# Side-chain swaps in a nanobody against a Methylobacterium STAS domain-containing protein

A glutamate projects from a helix of the target, a STAS domain-containing protein from Methylobacterium, between a hydrophobic patch and an arginine. The starting nanobody is modelled over this helix, reaching a neighbouring strand and the C-terminal tail. All structures and changes in binding described here are computed; none is measured.

Target: MSKSRTLRMPAQCDLRSVQQLRDEMLAAFGGDSPVTLDCTAVERADVAFVQLVLAAERSAARRGATLTLTNRTTGLDIAFRRAGLDPSAPPTPVL

Starting nanobody: QVQLVESGGGLVQPGGSLRLSCAASGFISSVINAGWYRQAPGKQRELVARFTIGGDPDYADSVKGRFTISGDNAKNTVYLQMNSLKPEDTAVYYCNAAFLDYGPDLSFKRYWGQGTQVTVSS

Numbering is sequential along each chain, not by an antibody scheme. Swaps are always in the binder, and target residues are marked as such. Each trial is compared with the parent sequence, the best design up to that point.

## 1. S29G/S30R

In CDR1, Ser29 grazes target Pro91 and Ser30 rests on target Leu85. If S29G/S30R is introduced, the predicted verdict for binding is severe impairment. The variant cannot be placed reliably, so its contacts offer no explanation. Glycine may loosen the loop, but the swaps are not separated.

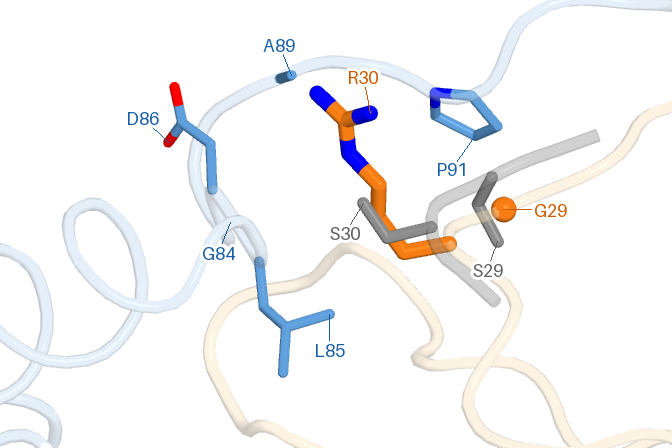
S29G/S30R near target Gly84, Leu85, Asp86, Ala89 and Pro91, with old side chains gray, new ones orange and target residues blue. Throughout, dashed lines are the polar contacts of just the one model drawn; the text goes by what most predictions agree on, which may be fewer bonds.

## 2. S30R/S107I

Ser30 lies against target Leu85, and Ser107 of CDR3 against target Thr68. For S30R/S107I, the computed consequence is that binding worsens greatly. Again no dependable pose emerges. A branched, nonpolar side chain may fit poorly beside the target strand, although this is conjecture.

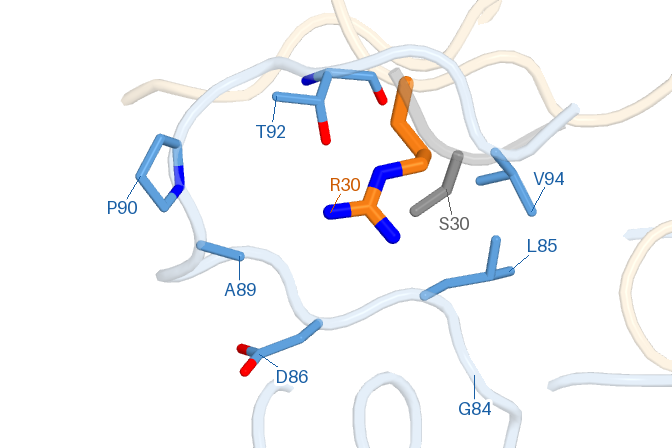
S30R with target Gly84, Leu85, Asp86, Ala89, Pro90, Thr92 and Val94.

## 3. S30R/I32T/A98H

Ser30 contacts target Leu85, Ile32 sits on target Leu54 and Leu85, and Ala98 of CDR3 scarcely reaches target Glu57. In the presence of S30R/I32T/A98H, predicted binding appears enhanced.

His98 lies against target Glu57 and hydrogen-bonds to it, while Asn33 moves its bond from that glutamate to the backbone of target Leu54. The Ile53 backbone gains a bond to target Gln51, and Phe108 meets target Leu54. Thr32 keeps both leucine contacts, and Arg30 only brushes target Gly84 and Leu85. Histidine supplies reach and a donor that alanine lacks, a plausible but unisolated source of the gain. All three swaps are carried forward, so Arg30 is evidently tolerable.

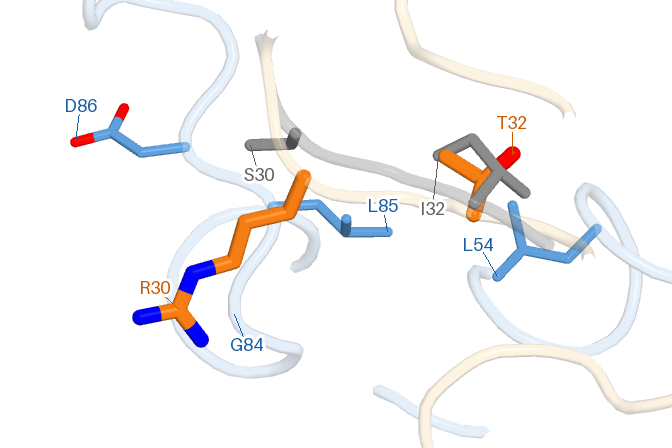
I32T and S30R beside target Leu54, Gly84, Leu85 and Asp86.

## 4. G54L

Gly54 of CDR2 makes slight contact with target Gln51. With G54L, the prediction is essentially unchanged binding. The leucine covers target Val50, Gln51, Leu54 and Ala83, and its backbone bonds to target Gln51 as that of Ile53 lets go. Why the added packing brings no benefit is unclear, and the parent sequence stands.

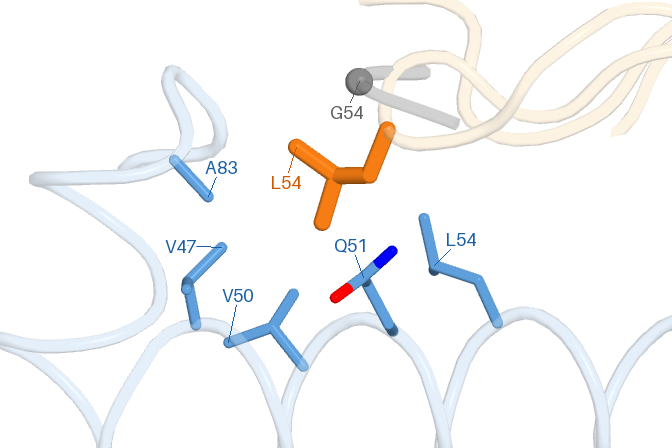
G54L among target Val47, Val50, Gln51, Leu54 and Ala83.

## 5. I28N/S107Y/R110Y

Ile28 pairs backbone to backbone with target Thr92 and leans on target Val94, while Ser107 skims target Leu67 and Thr68. Arg110 of CDR3 forms a salt bridge with target Glu57, lies over target Ala61 and bonds to the backbone of target Ala65. If I28N/S107Y/R110Y is introduced, the expected result is heavily impaired binding. No trustworthy complex is obtained. Tyrosine cannot replace the arginine's charge, but either other swap could also contribute.

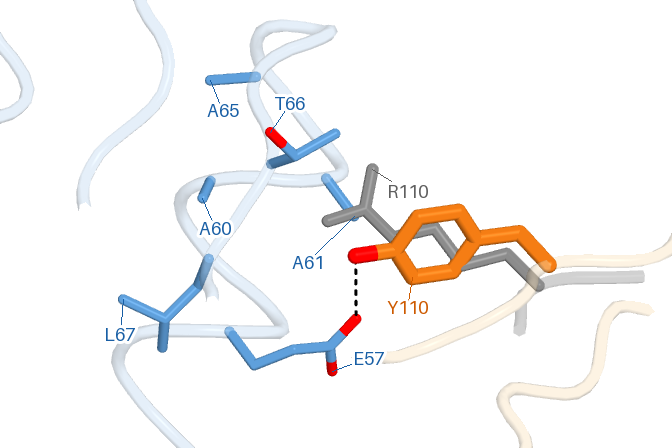
R110Y near target Glu57, Ala60, Ala61 and Ala65.

## 6. T52I/G54L/R110G

Thr52 of CDR2 hydrogen-bonds to target Gln51 and touches target Leu54. Gly54 is just within reach of target Gln51, and Arg110 bridges to target Glu57. The modelled consequence of T52I/G54L/R110G is that binding worsens sharply.

Gly110 holds no lasting contact. Ile52 meets target Leu54 and Arg58 but cannot keep the threonine's hydrogen bond, and binder Leu54 reaches only target Gln51. Since G54L alone is neutral, the lost salt bridge is a likely cause, perhaps compounded by T52I.

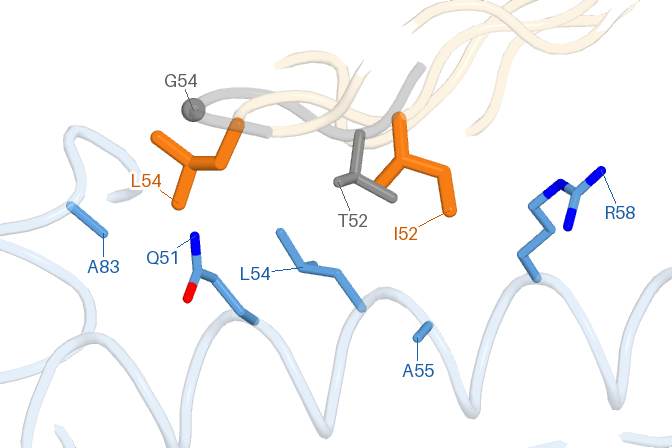
T52I and G54L with target Gln51, Leu54, Ala55, Arg58 and Ala83.

## 7. F27K/R30K/L106W

Phe27 rests on target Pro93, and Arg30 brushes target Gly84 and Leu85. Leu106 of CDR3 pairs with the backbone of target Leu69 and nestles among target Leu69, Arg72, Phe80 and Pro87. In the presence of F27K/R30K/L106W, computed binding appears diminished.

Lys30 and Trp106 keep their predecessors' contacts, whereas Lys27 leaves target Pro93 and only grazes target Pro91 and Thr92. Losing an aromatic ring against proline may explain the decline, though crowding by tryptophan is not excluded.

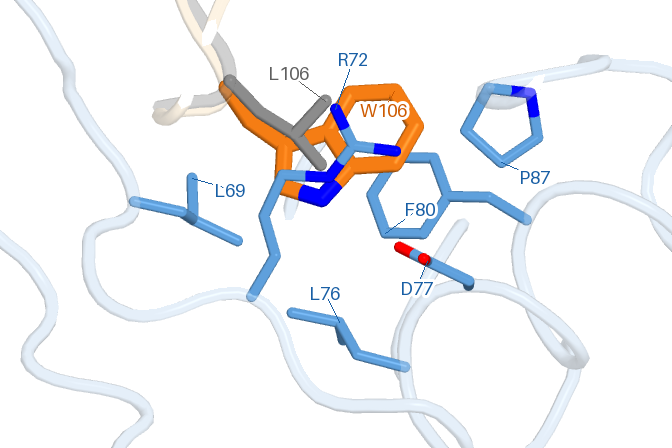
L106W among target Leu69, Arg72, Leu76, Phe80 and Pro87.

## 8. G54L/P104R/R110N

Gly54 and Pro104 lightly touch target Gln51 and Arg72, respectively, and Arg110 pairs with target Glu57. The prediction for G54L/P104R/R110N is reduced binding.

Asn110, short and neutral, retains only a faint contact with target Ala61. Arg104 stays marginal to target Arg72, and binder Leu54 meets target Gln51 and Leu54. Arg30 gains bonds to the backbone of target Asp86 and Ala89, but Asn33 and Ile53 lose theirs to the helix. The missing salt bridge is again a reasonable suspect.

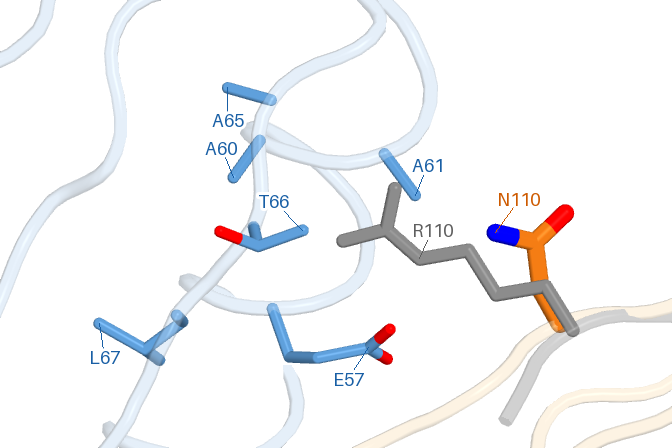
R110N near target Glu57, Ala60, Ala61 and Ala65.

## 9. T52R/G54L

Thr52 bonds to target Gln51 and contacts target Leu54, while Gly54 hardly engages target Gln51. If T52R/G54L is introduced, the predicted verdict is improved binding.

Binder Leu54 spreads over target Val47, Val50, Gln51 and Ala83, taking over the backbone bond to target Gln51 from Ile53. Arg52 lies along target Arg58 despite their like charges. Arg30 settles on target Leu85, and Asn33 loses its bond to the target backbone. Because G54L alone changes little, the gain appears to need Arg52, by itself or with the leucine. Arginines can stack, and this one may also help the leucine seat in its largely nonpolar patch. Both swaps join the parent sequence.

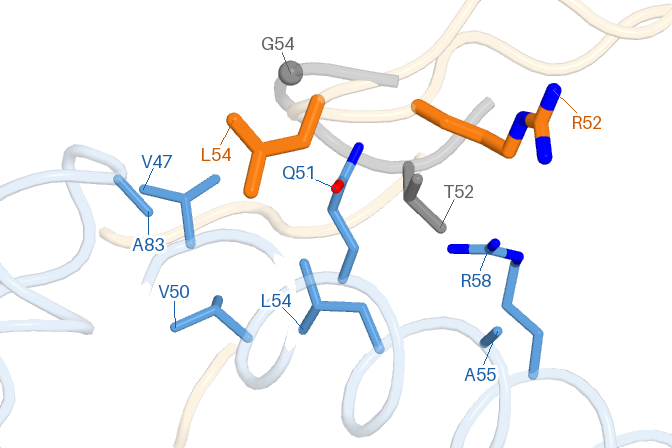
G54L and T52R with target Val47, Val50, Gln51, Arg58 and Ala83.

## 10. R50Y/Y102I

Arg50 of CDR2 also lies against target Arg58, and Tyr102 of CDR3 stretches along the target from Pro87 to Pro91. The computed consequence of R50Y/Y102I is that binding worsens.

Tyr50 keeps the contact with target Arg58 without the like charge, but Ile102 reaches only target Pro87. CDR1 loses its backbone bonds to target Thr92 and Val94, along with the Phe27 contact on target Pro93. Release of the tail probably outweighs new packing on target Val53, Leu54 and Phe80, although neither swap can be singled out.

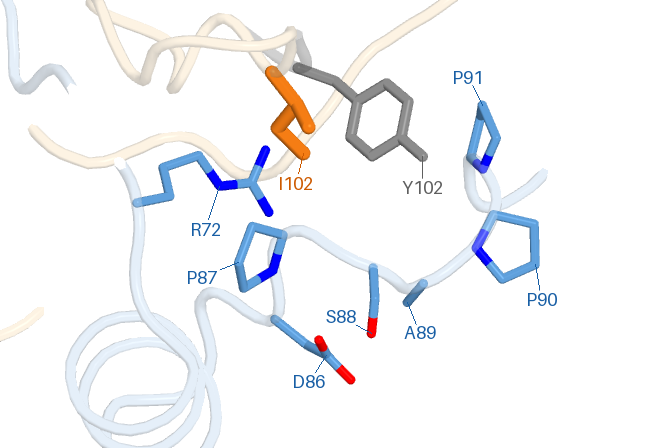
Y102I beside target Arg72 and the stretch from Asp86 to Pro91.

## 11. Y102L/R110N

Tyr102 lines the target segment from Pro87 to Pro91, and Arg110 engages target Glu57, Ala61 and Ala65. In the presence of Y102L/R110N, modelled binding appears weakened. Leu102 keeps only target Pro87, Asn110 gives up the salt bridge, and the same CDR1 contacts with the tail disappear. Either loss could account for the result.

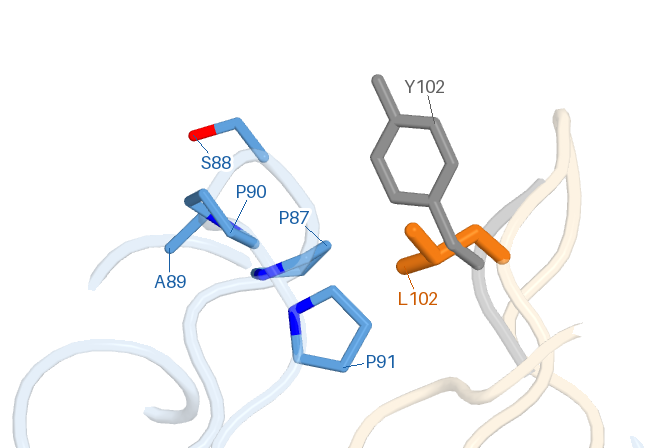
Y102L beside target Pro87, Ser88, Ala89, Pro90 and Pro91.

## 12. R30S/Y102I

Arg30 rests on target Leu85, and Tyr102 runs along target Pro87 to Pro91. With R30S/Y102I, the prediction is little change in binding.

Ser30 still touches target Leu85. Ile102 again contacts only target Pro87, but here CDR1 keeps hold of the tail. Neither Arg30 nor Tyr102 therefore seems indispensable, and the two preceding declines may owe more to the accompanying swaps or to tail release. The parent sequence is retained.

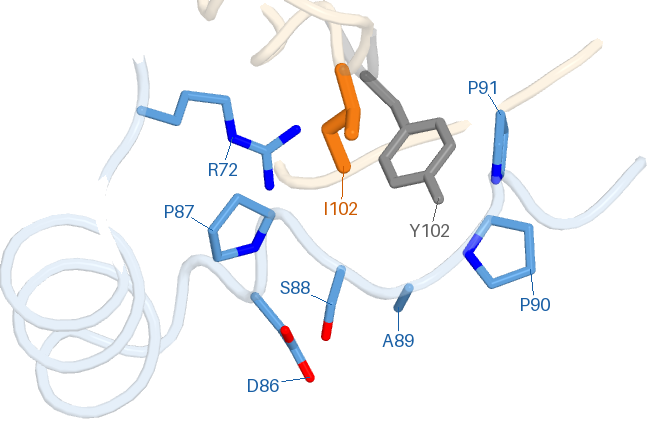
Y102I with target Arg72, Asp86, Pro87, Ser88, Ala89, Pro90 and Pro91.

## 13. I53V

Ile53 of CDR2 leans on target Leu85. If I53V is introduced, the expected verdict for binding is improvement. Val53 contacts target Leu54 instead, and the Pro104 backbone gains a hydrogen bond to target Arg72. Removing one methylene group may let the binder settle more comfortably against the helix, although the link to CDR3 is not evident. The swap is carried forward.

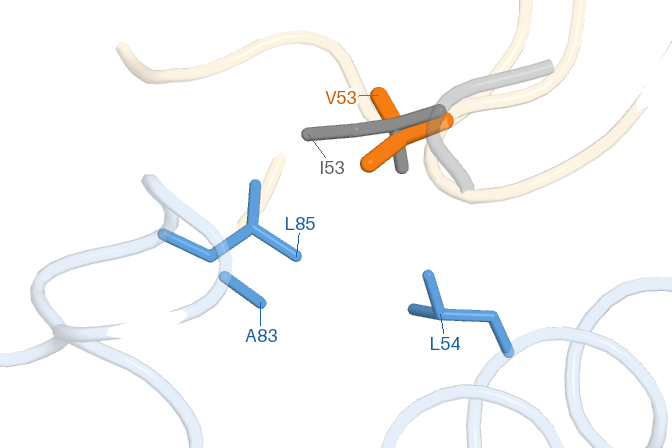
I53V near target Leu54, Ala83 and Leu85.

## 14. D105K/R110E

Asp105 of CDR3 lies across target Thr68 and Thr70, and Arg110 forms its salt bridge with target Glu57. The predicted consequence of D105K/R110E is that binding worsens markedly.

Lys105 keeps both threonine contacts. Glu110 merely skims target Ala61, and Val53 loses target Leu54. Replacing the partner of target Glu57 with another carboxylate probably turns attraction into repulsion, though the charge reversal at binder position 105 may add to the cost.

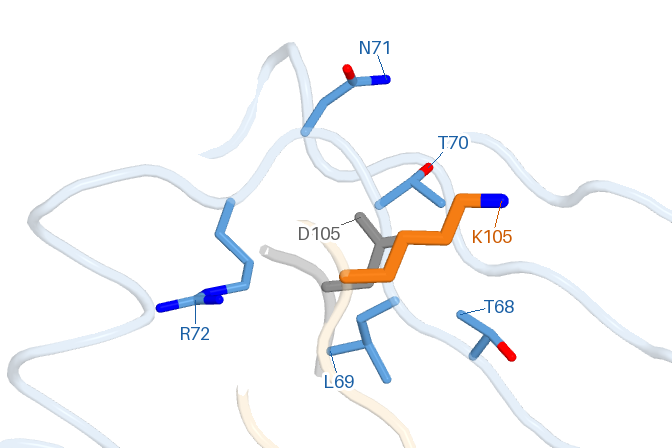
D105K along target Thr68, Leu69, Thr70, Asn71 and Arg72.

## 15. L54K/D105Y/R110Q

Binder Leu54 covers target Val47, Val50, Gln51 and Ala83, Asp105 touches target Thr68 and Thr70, and Arg110 pairs with target Glu57. In the presence of L54K/D105Y/R110Q, computed binding appears greatly diminished. The pose is too uncertain to yield contacts. Lysine would bring charge to a mostly nonpolar patch and glutamine cannot form a salt bridge, but the share of each swap is unknown.

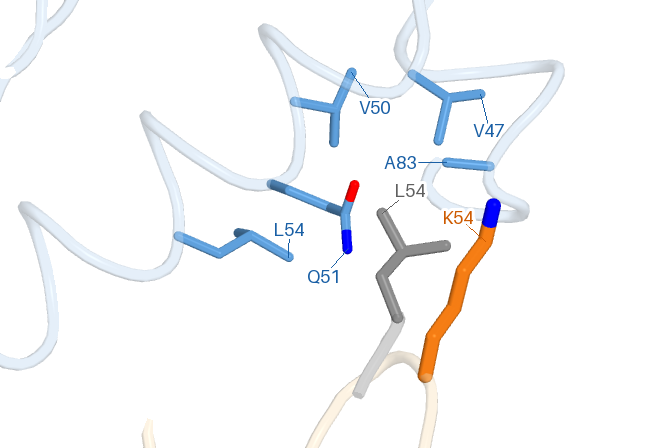
L54K, with the variant laid onto the pose of the parent sequence, near target Val47, Val50, Gln51, Leu54 and Ala83.

## 16. G26A

Gly26 of CDR1 makes a backbone-to-backbone hydrogen bond with target Val94. For G26A, the prediction is reduced binding.

Ala26 has no persistent contact. Phe27 leaves target Pro93, and Ile28 loses both target Thr92 and Val94, while Arg30 gains a bond to the backbone of target Ala89. Glycine probably permits a conformation or close approach that pairing with the tail requires. The parent sequence keeps Gly26.

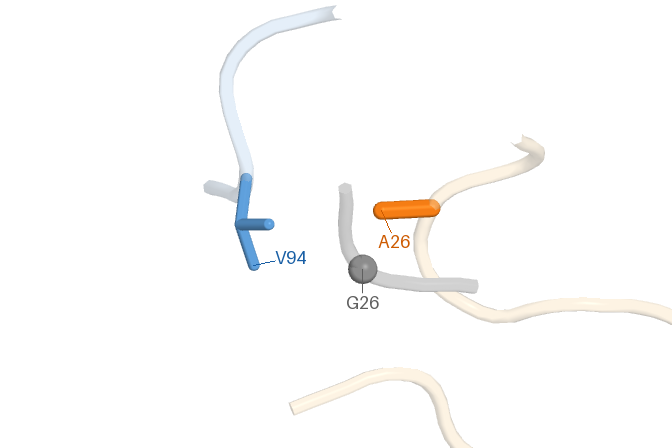
G26A beside target Val94.

## The resulting design

The best design carries S30R/I32T/T52R/I53V/G54L/A98H. It has a confidently modelled interface and is predicted to bind far better than the starting nanobody.

Final nanobody: QVQLVESGGGLVQPGGSLRLSCAASGFISRVTNAGWYRQAPGKQRELVARFRVLGDPDYADSVKGRFTISGDNAKNTVYLQMNSLKPEDTAVYYCNAHFLDYGPDLSFKRYWGQGTQVTVSS

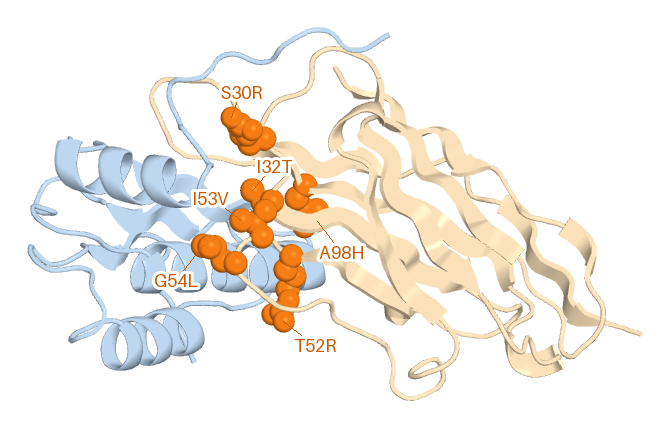
The whole final complex, with the target pale blue, the binder pale orange and side chains that differ from the start as orange spheres.

## What the target wants from a binder

At target Glu57, the predictions favor a long, positive side chain at binder position 110 and a hydrogen-bonding neighbour such as His98. Every variant lacking Arg110 fares worse, although each carries other swaps too.

Along the same helix, they favor compact side chains against target Leu54 and Leu85, notably Val53 over isoleucine, with Thr32 alongside. Binder Leu54 suits the patch around target Val47, Val50 and Ala83 when accompanied by Arg52. The like charges of Arg50 and Arg52 beside target Arg58 appear acceptable.

Backbone pairing holds the edges of the modelled site. Gly26 and Ile28 bond to the target tail, supported by the Phe27 ring, and Leu106 bonds to target Leu69 while filling the hydrophobic space beside target Phe80. Binder positions 30 and 102 allow some latitude.

The predictions argue against neutral or acidic residues at binder position 110 and against even a methyl side chain at 26. On weaker evidence from combined swaps, they also disfavor lysine at 27 or 54 and bulky replacements for Ser107.